The target is a 4'-phosphopantetheinyl transferase family protein from an unclassified Streptomyces, and the sequence used may represent just one domain of it. The binding site is a largely hydrophobic stretch of beta strands and the loops around them. Every structure and outcome here was computed, so the effects on binding are predictions that no measurement has checked.

Target sequence: ARLRHFGPLVFVPARDPGPRRGPPPGRPAVRGAAVHFSLSHSGDLVLLGLAARPLGVDVEARPAVSVADTVAGSLHPAEGGELAALPPEERPAAFARCWARKEAYLKGTGAGLAGGVARTYVGTGPAPASVPGWSLADVPVPPGFAAAVAVSVPPPLPRPE

The starting design was an 86-residue minibinder: MPDIERLVLRDPDDDDPDDRVVLFVVRLGSGRNPRESRRRRRRIRRELELYLEIANENAREDGYGIDDDAAERVLDALEEALDAAD

The predicted pose of the binder on its target:
């Protein structure tokens, strides 16, 4: 996997269980800590994310150009400008990337759509923008879709005392 | 290409295994008829259940853990998504 310095999370392709596999199946597992999960589906894809921290995931089919143009006005103004600067044939993919990132972020925060599709810039380009308090990453998915995950950045750890 | 792809997301500069995210990309596909579609969905559920059991056995090494109650909630959410798809 390619090493990235400072900021974006990096996908590490998982082969069958991790490199330090536990005992064979059928043995009671050590109970994990509380886990968060998020699930999204679109078309014939389901995206499920699991983490020890709050997260959101979203998967979106690319819309028709007319739908992307109609909804672009709801995005952050800079994102709307980015889409408008693209050739029309590139806009559906860029819109889907942006929308999936925003939906993942909003699901992770618990704010819902009412709280701010327009307010947080996540970008329409090849990589998500930095968002304070969260790490965003695009998730590899088949052509015709875009997907993203947002996971909260760990705060300074509070003492359980 | 497998029906379920498992991905691990981590910060390369962070050695804490508990700060990893595990993702599953699940392709539902469709059968030739409703009976084949139901069999495919049951197989997908069983395969995901196996991945979750393995992840629990490796919880500390993969940076997450999921107990039986949480795994059942995940599988129930998957069933709801499968039903919504058709």
């Amino acid at each position: 996997a390619r090493l990235r310095h400072f900021g974006p999370l990096v996908f590490v392709p998982a082969r069958d269980p991790g490199p330090r596999r536990g005992p064979p199946p059928g043995r009671p597992a050590v109970r994990g800590a509380a886990v968060h999960f998020s699930l999204s589906h679109s078309g014939d894809l389901v995206l499920l994310g699991l983490a020890a921290r709050p997260l959101g995931v979203d998967v979106e089919a690319r819309p028709a150009v007319s739908v992307a143009d109609t909804v672009a006005g709801s995005l952050h103004p800079a994102e709307g400008g980015e889409l408008a600067a693209l050739p029309p044939e590139e806009r559906p993919a860029a819109f889907a990337r942006c929308w999936a990132r925003k939906e993942a972020y909003l699901k992770g925060t618990g704010a819902g759509l009412a709280g701010g599709v327009a307010r947080t810039y996540v970008g329409t380009g090849p990589a998500p923008a930095s968002v304070p308090g969260w790490s965003l990453a695009d998730v590899p998915v088949p052509p015709g879709f875009a997907a993203a995950v947002a996971v909260s950045v760990p705060p300074p750890l509070p003492r359980p005392e | 290409m497998p029906d379920i792809e498992r991905l691990v997301l981590r910060d390369p500069d962070d050695d804490d295994p508990d700060d990893r995210v595990v993702l599953f990309v699940v392709r539902l596909g469709s059968g030739r008829n409703p009976r084949e579609s139901r069999r495919r969905r049951r197989r997908i559920r069983r395969e995901l259940e196996l991945y979750l059991e393995i992840a629990n056995e490796n919880a500390r090494e993969d940076g997450y853990g999921i107990d039986d109650d949480a795994a059942e909630r995940v599988l129930d959410a998957l069933e709801e998504a499968l039903d919504a798809a058709d």

In the starting model, the binder's first strand and the loop after it made backbone hydrogen bonds to target Val10 and Val12. Its second strand and the following loop paired with target Asp44, Val46, Leu48 and Leu50. Two helices lay alongside, the first touching target Leu48 and the second reaching Phe37 and His41. At each step, a script applied several edits to the best design so far.

The first step, R10H/V26F/E57R/E61D, ranked worse than the start. Binder Arg10 had hydrogen-bonded to the backbone of target Val10 and rested against Val12, whereas histidine held neither contact and the binder moved. Binder Phe26 kept valine's contacts with target Val46, and the two helix edits involved no lasting contacts. The loosened loop may explain the result.

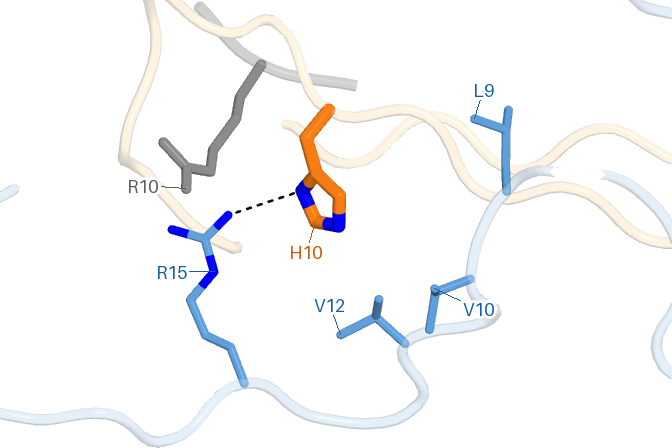
R10H beside target Leu9, Val10, Val12 and Arg15, with the old side chain in gray, the new one in orange and target residues in blue. Dashes in these pictures mark polar contacts in a single prediction; the description keeps to bonds found in a majority of the models.

L7R/D18V/R27I/A81V was predicted to be damaging. Binder Leu7 had leaned on target Phe11, while arginine went to Pro140 and hydrogen-bonded to its backbone. Binder Val81 added contacts with target Leu39 and Val46, Ile27 stayed on Leu45, and position 18 remained peripheral. The binder also shifted, losing hydrophobic contacts with target Ala137, Ala51 and Leu48, which may have outweighed the gains.

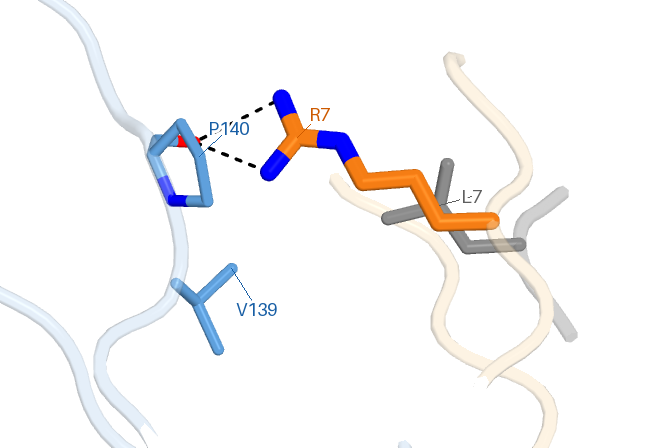
L7R near target Val139 and Pro140, with the old binder laid onto the new pose.

Next came D11E/D62S/A77I, which also ranked worse. Binder positions 11 and 62 contributed little directly, before or after. In the second helix, Ile77 reached target Leu39 as well as alanine's partner Phe37, but the binder moved and its Leu48 parted from target Leu48. Extra bulk at 77 may have propped the helices away from the sheet.

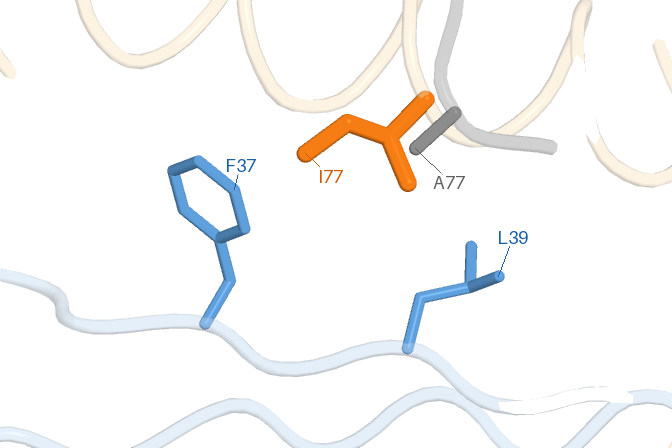
A77I against target Phe37 and Leu39, with the old binder laid onto the new pose.

R10Y/F24M was predicted to be tolerated, ranking about level with the start, which remained the best design so far. In a shifted arrangement, binder Tyr10 left target Val10 and Val12 and made a backbone hydrogen bond with Arg4. Binder Met24 retained its backbone bond and hydrophobic contact with target Leu48 but lost Leu50. A flexible, nonpolar side chain could apparently do much of the aromatic ring's job.

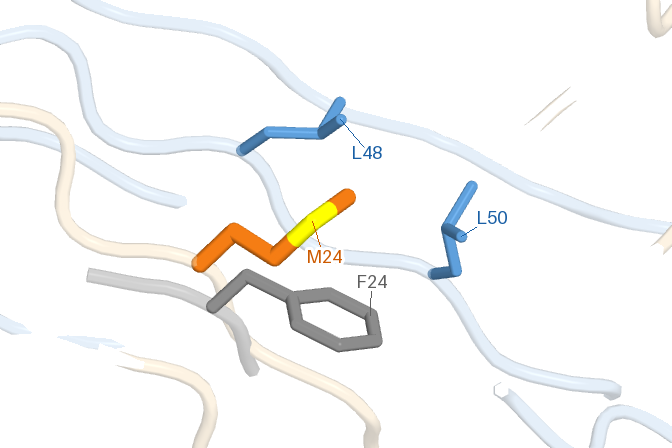
F24M beside target Leu48 and Leu50.

D11K/V26I/Y64F ranked better and became the best design so far. Binder Tyr64 had only grazed target Leu50, whereas phenylalanine settled against Val35, Ala51 and Ala52. Removing the hydroxyl plausibly made the ring easier to bury among these nonpolar residues. Binder Lys11 reached target Phe6 and Leu9, which aspartate had scarcely approached, and Ile26 preserved the contacts with Val46. Any of the three edits could have helped, and all were carried forward.

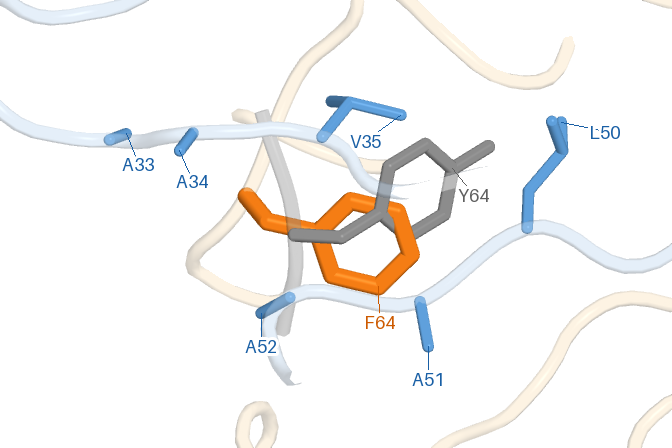
Y64F among target Ala33, Ala34, Val35, Leu50, Ala51 and Ala52.

K11R/L23W/A77L ranked far worse, and the binder could no longer be placed reliably on the target. Binder Leu23 had sat among target Phe11, Val139 and Val149, where tryptophan may simply be too large. With no trustworthy new contacts to inspect, that remains a guess, and the larger residues at 11 and 77 could share the blame.

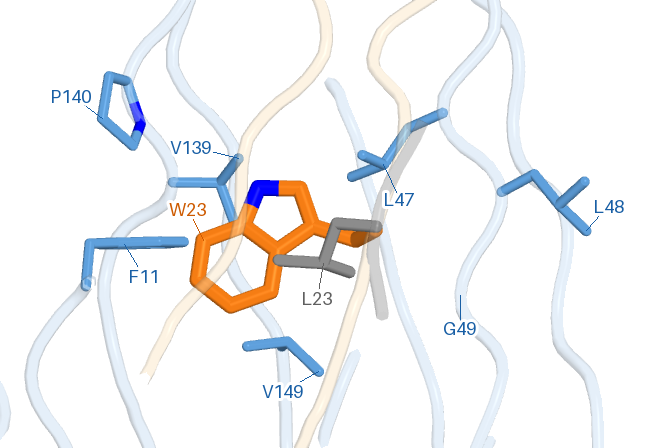
L23W near target Phe11, Val139 and Val149, with the variant laid onto the earlier design's pose.

The prediction for K11V/L78I was that it would be damaging. Binder Val11 still touched target Phe6 but lost Leu9, perhaps for want of lysine's reach. Binder Ile78 made firmer contacts than leucine had, with target Leu39 and Leu48. Elsewhere, however, the binder lost contacts with target Phe11 and Ala137 and a hydrogen bond to Arg53.

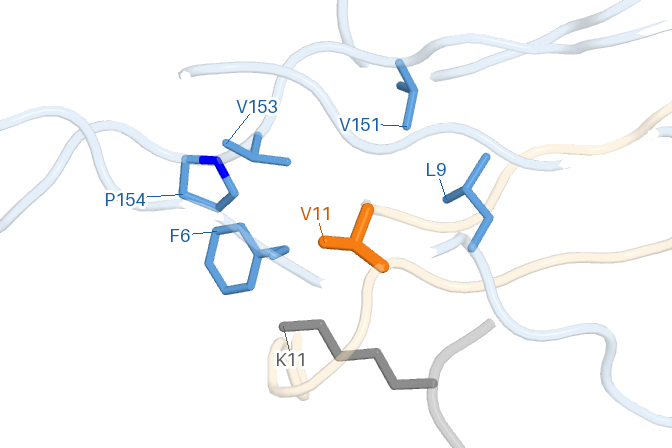
K11V near target Phe6 and Leu9, with the old binder laid onto the new pose.

L7I/R10Y/V25W/F64I ranked far worse. Binder Trp25 spread from target Val141 onto Leu45 and Pro142 and hydrogen-bonded to Pro140. Meanwhile, binder Ile7 lost target Phe11, Tyr10 had no stable partner, and Ile64 kept only Ala52. The binder shifted, and the backbone bonds to target Val10 and Val12 both disappeared. One well-engaged tryptophan did not appear to compensate for a detached strand.

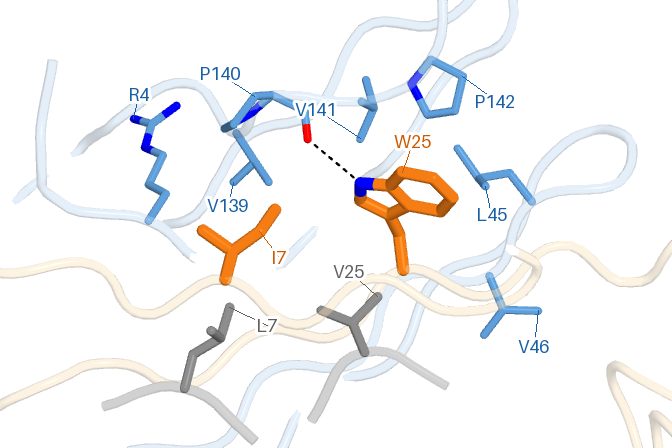
V25W and L7I with target Leu45, Val139, Pro140, Val141 and Pro142.

With L52Y/E53G/L78Y, the design ranked worse. None of these binder helix positions held the target firmly before or after, so their own contacts explain little. The binder moved and gave up contacts with target Leu48 and Ala51, possibly because two bulky rings and a helix-weakening glycine disturbed its fold.

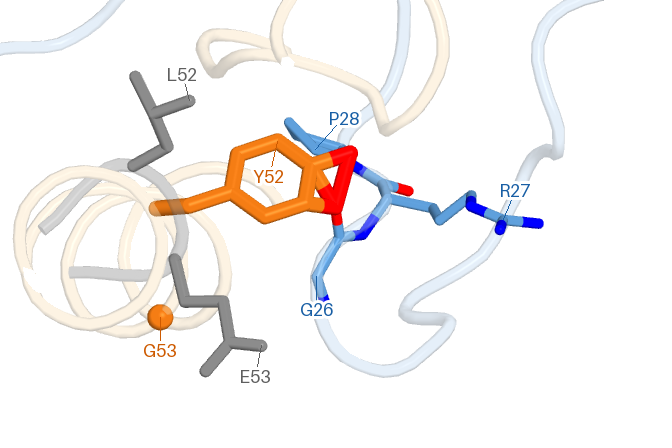
L52Y and E53G near target Gly26, Arg27 and Pro28, with the old binder laid onto the new pose.

L28V/E57R was predicted to be tolerated, though it did not displace the best design so far. Binder Val28 lost leucine's contact with target Val46 but stayed against Asp44 and kept its backbone bond there. Reversing the charge at binder position 57 removed a salt bridge to target Arg20. Neither lost interaction seemed essential.

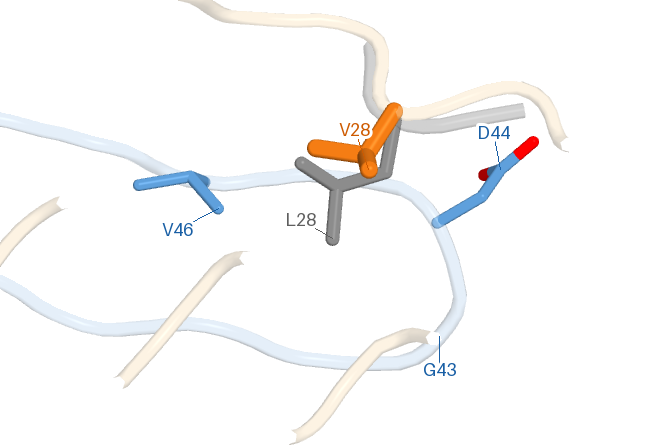
L28V beside target Gly43, Asp44 and Val46.

R10M/L50N/E53G/E57M left the ranking about where it was, and was not kept. Binder Met10 reproduced arginine's backbone bond to target Val10 and its contact with Val12, suggesting that the positive charge was dispensable. The first helix lost its links to target Pro19 and Arg20, and the binder shifted, at little apparent cost. The glycine at 53 was evidently acceptable in this combination.

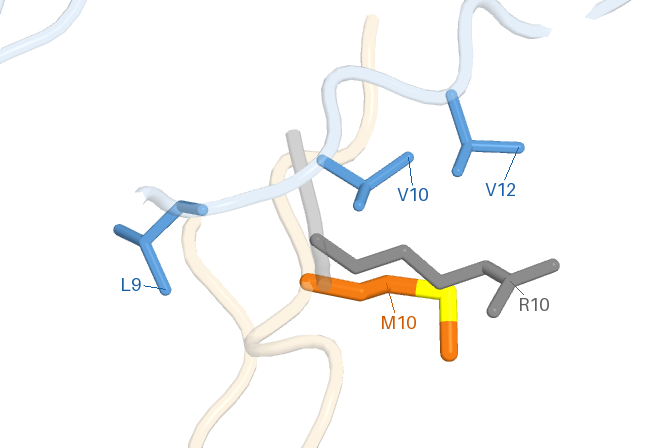
R10M beside target Leu9, Val10 and Val12.

The pair L9Y/V25Y was predicted to be damaging. Binder Leu9 had nestled among target Leu9, Val10, Phe11 and Ala137, while tyrosine kept only Ala137 and added Val149. Binder Tyr25 traded target Val141 for Leu45 and Pro142. As the binder moved, its Leu23 also lost target Phe11, so the larger rings may have pushed both strands out of their snug fit.

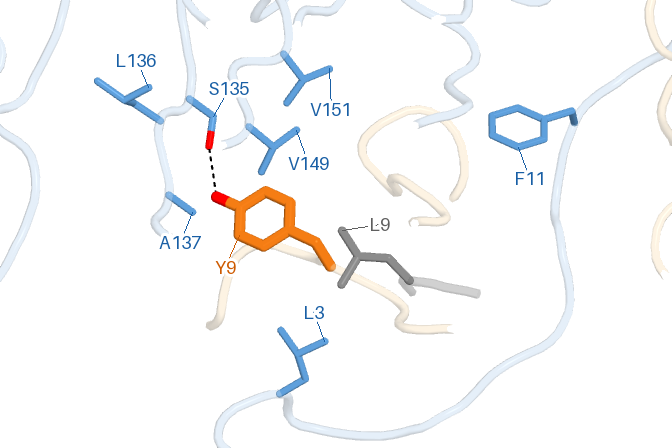
L9Y near target Phe11, Ala137, Val149 and Val151.

L7F/R10M/R60S/F64Q ranked worse. Binder Gln64 abandoned target Val35, Ala51 and Ala52 for Arg31 and a backbone bond to Gly32, as might be expected of a polar residue on a nonpolar patch. Binder Phe7 lost target Phe11, and Met10 this time only brushed Val10 and Val12. Binder Ser60 removed a close approach of like charges with target Arg27, but any benefit was hidden by the other changes.

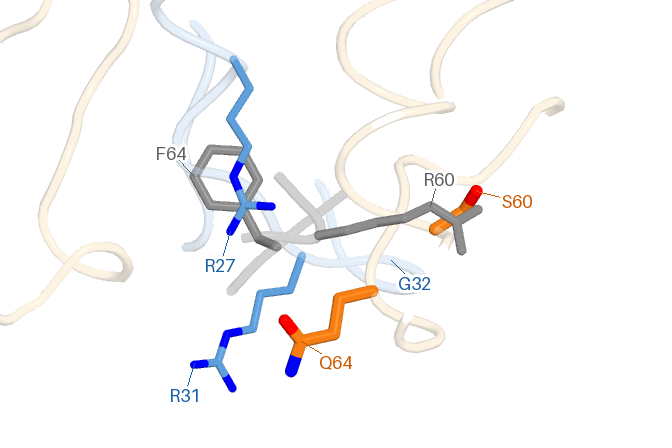
F64Q and R60S near target Arg27, Arg31 and Gly32, with the old binder laid onto the new pose.

V8A/R10K/I26A/L48M was predicted to be severely damaging. Binder Ala8 and Lys10 both lost their backbone bonds, to target Val12 and Val10 respectively. Binder Ala26 kept its backbone bond to target Val46 but lost the side-chain contact, while Met48 stayed on target Leu48. Valine and isoleucine favor beta strands, so replacing them with alanine may have weakened the strands as well as their packing.

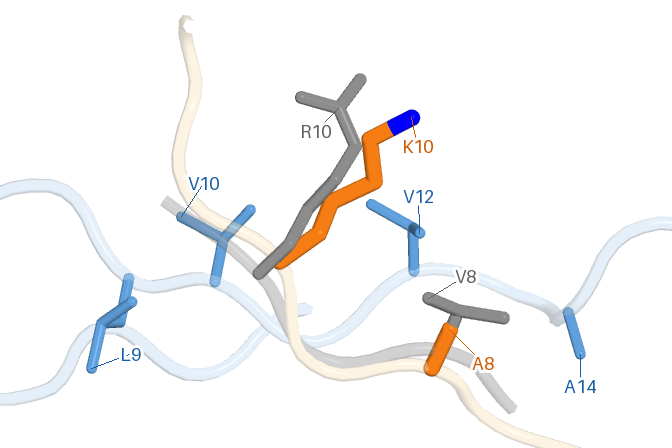
V8A and R10K beside target Leu9, Val10, Val12 and Ala14.

L7Y/D62E/V74I/A85M was predicted to be advantageous, and all four edits entered the best design so far. Binder Ile74 added target Leu50 to valine's contacts with Phe37 and Leu48. Binder Met85 reached target Asp44, Leu45 and Val46, where alanine had made no lasting contact. Tyr7 on the binder held target Phe11 but released Pro140, and Glu62 remained unengaged. Broader coverage by the second helix is a plausible explanation, despite a few contacts lost at binder Leu9 and Leu28.

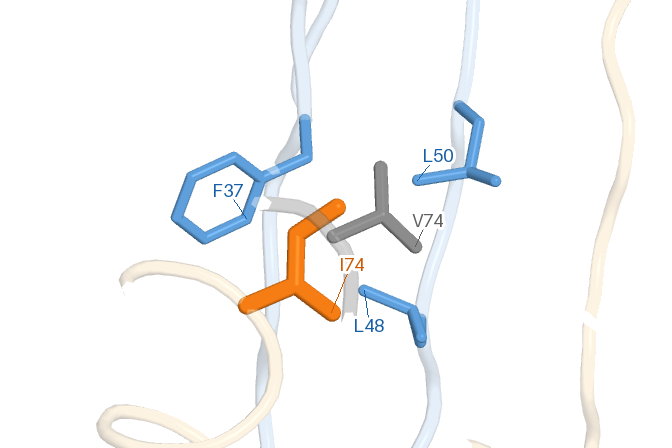
V74I against target Phe37, Leu48 and Leu50.

V8F/R73F ranked far worse. Binder Phe73 touched target Phe37 just as arginine had. Binder Phe8, however, lost valine's backbone bond to target Val12 and lay against Phe6 and Leu9. The binder shifted, its Tyr7 and Leu9 both left target Phe11, and its Arg10 left Val12. The pattern points to a displaced first strand.

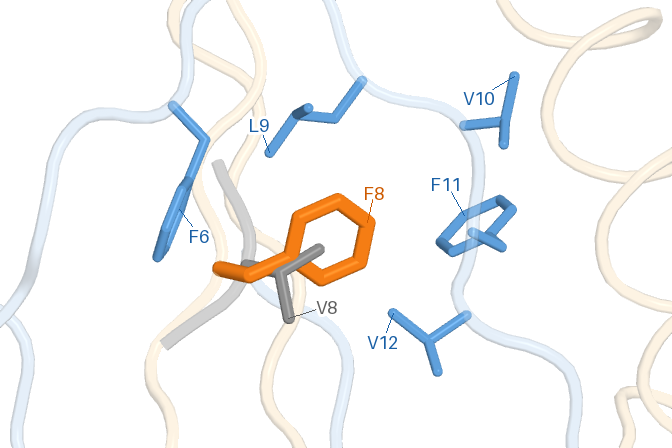
V8F near target Phe6, Leu9, Phe11 and Val12, with the old binder laid onto the new pose.

L9V/R20E/L23Y likewise ranked far worse. Binder Val9 lost leucine's contacts with target Leu9 and Phe11. Binder Tyr23 kept target Val139 but exchanged Val149 for Leu47 and Pro140, while position 20 stayed marginal. Contacts with target Val12 and Val35 also vanished as the binder moved. Too little side chain at 9 and too much at 23 would fit these changes, though their effects cannot be separated.

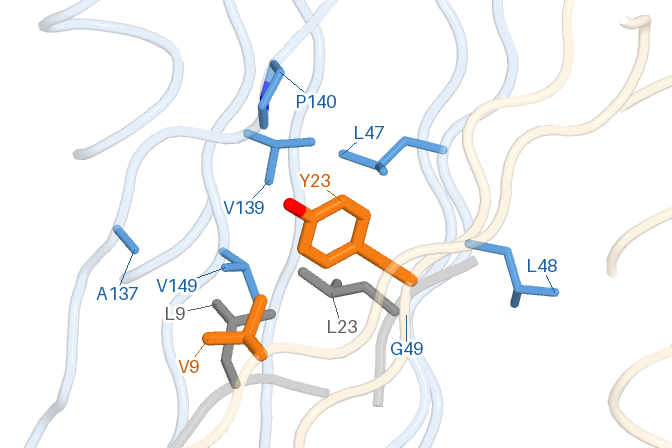
L23Y and L9V near target Leu47, Ala137, Val139, Pro140 and Val149.

V22H/L28G ranked better and was kept. Binder His22 and Gly28 made the same backbone bonds as their predecessors, to target Leu50 and Asp44. The second helix adjusted, with binder Ala81 gaining target Val46 as Met85 lost it, and Ala77 leaving Phe37. These contacts do not clearly explain the improvement, although glycine may have eased the turn out of the strand.

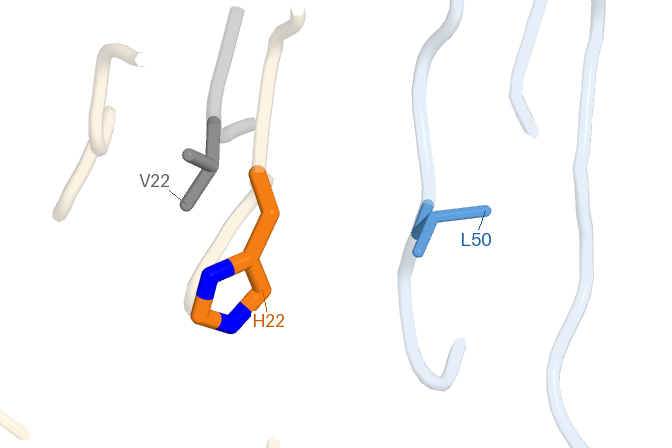
V22H beside target Leu50.

That design was the best overall. It carried L7Y/D11K/V22H/V26I/L28G/D62E/Y64F/V74I/A85M, ranked far better than the start, and had a confidently predicted interface.

Final sequence: MPDIERYVLRKPDDDDPDDRVHLFVIRGGSGRNPRESRRRRRRIRRELELYLEIANENAREEGFGIDDDAAERILDALEEALDAMD

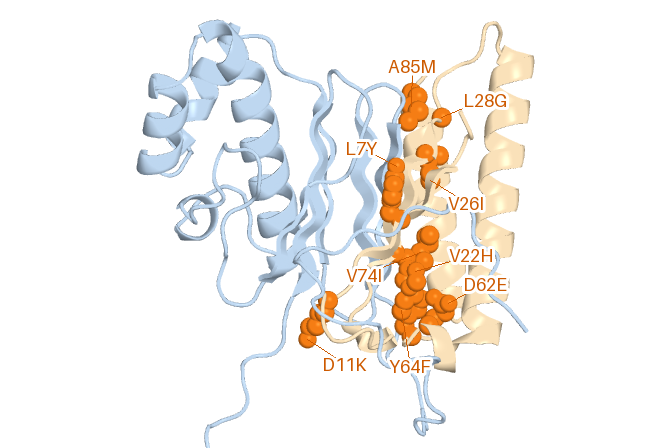
The whole final complex, with the target in pale blue, the binder in pale orange and the side chains that differ from the start as orange spheres.

The predictions favor a binder that pairs its backbone with target Asp44, Val46, Leu48 and Leu50, using binder positions 28, 26, 24 and 22, and covers the surrounding surface with well-fitted hydrophobic side chains. On the binder, that meant leucine at 23 against target Val139 and Val149, phenylalanine or methionine at 24 over Leu48, and isoleucine or valine at 26 over Val46. It also meant phenylalanine at 64 for target Val35, Ala51 and Ala52, isoleucine at 74 for Phe37, Leu48 and Leu50, and methionine at 85 for Asp44 and Leu45.

The binder's first strand fared best with tyrosine or leucine at 7 and leucine at 9, both touching target Phe11, and with valine at 8. Binder positions 10, 28 and 57 allowed more variety, and the final model had salt bridges from binder Asp19 to target Arg53 and from binder Arg27 to target Asp44. Since edits always came in groups, the warnings are inferences too. The predictions argue against large aromatics at binder positions 8, 9, 23 and 25, extra bulk at 77, alanine at 8 or 26, and giving up the ring at 64, especially where a new contact comes at the cost of the strands' existing fit.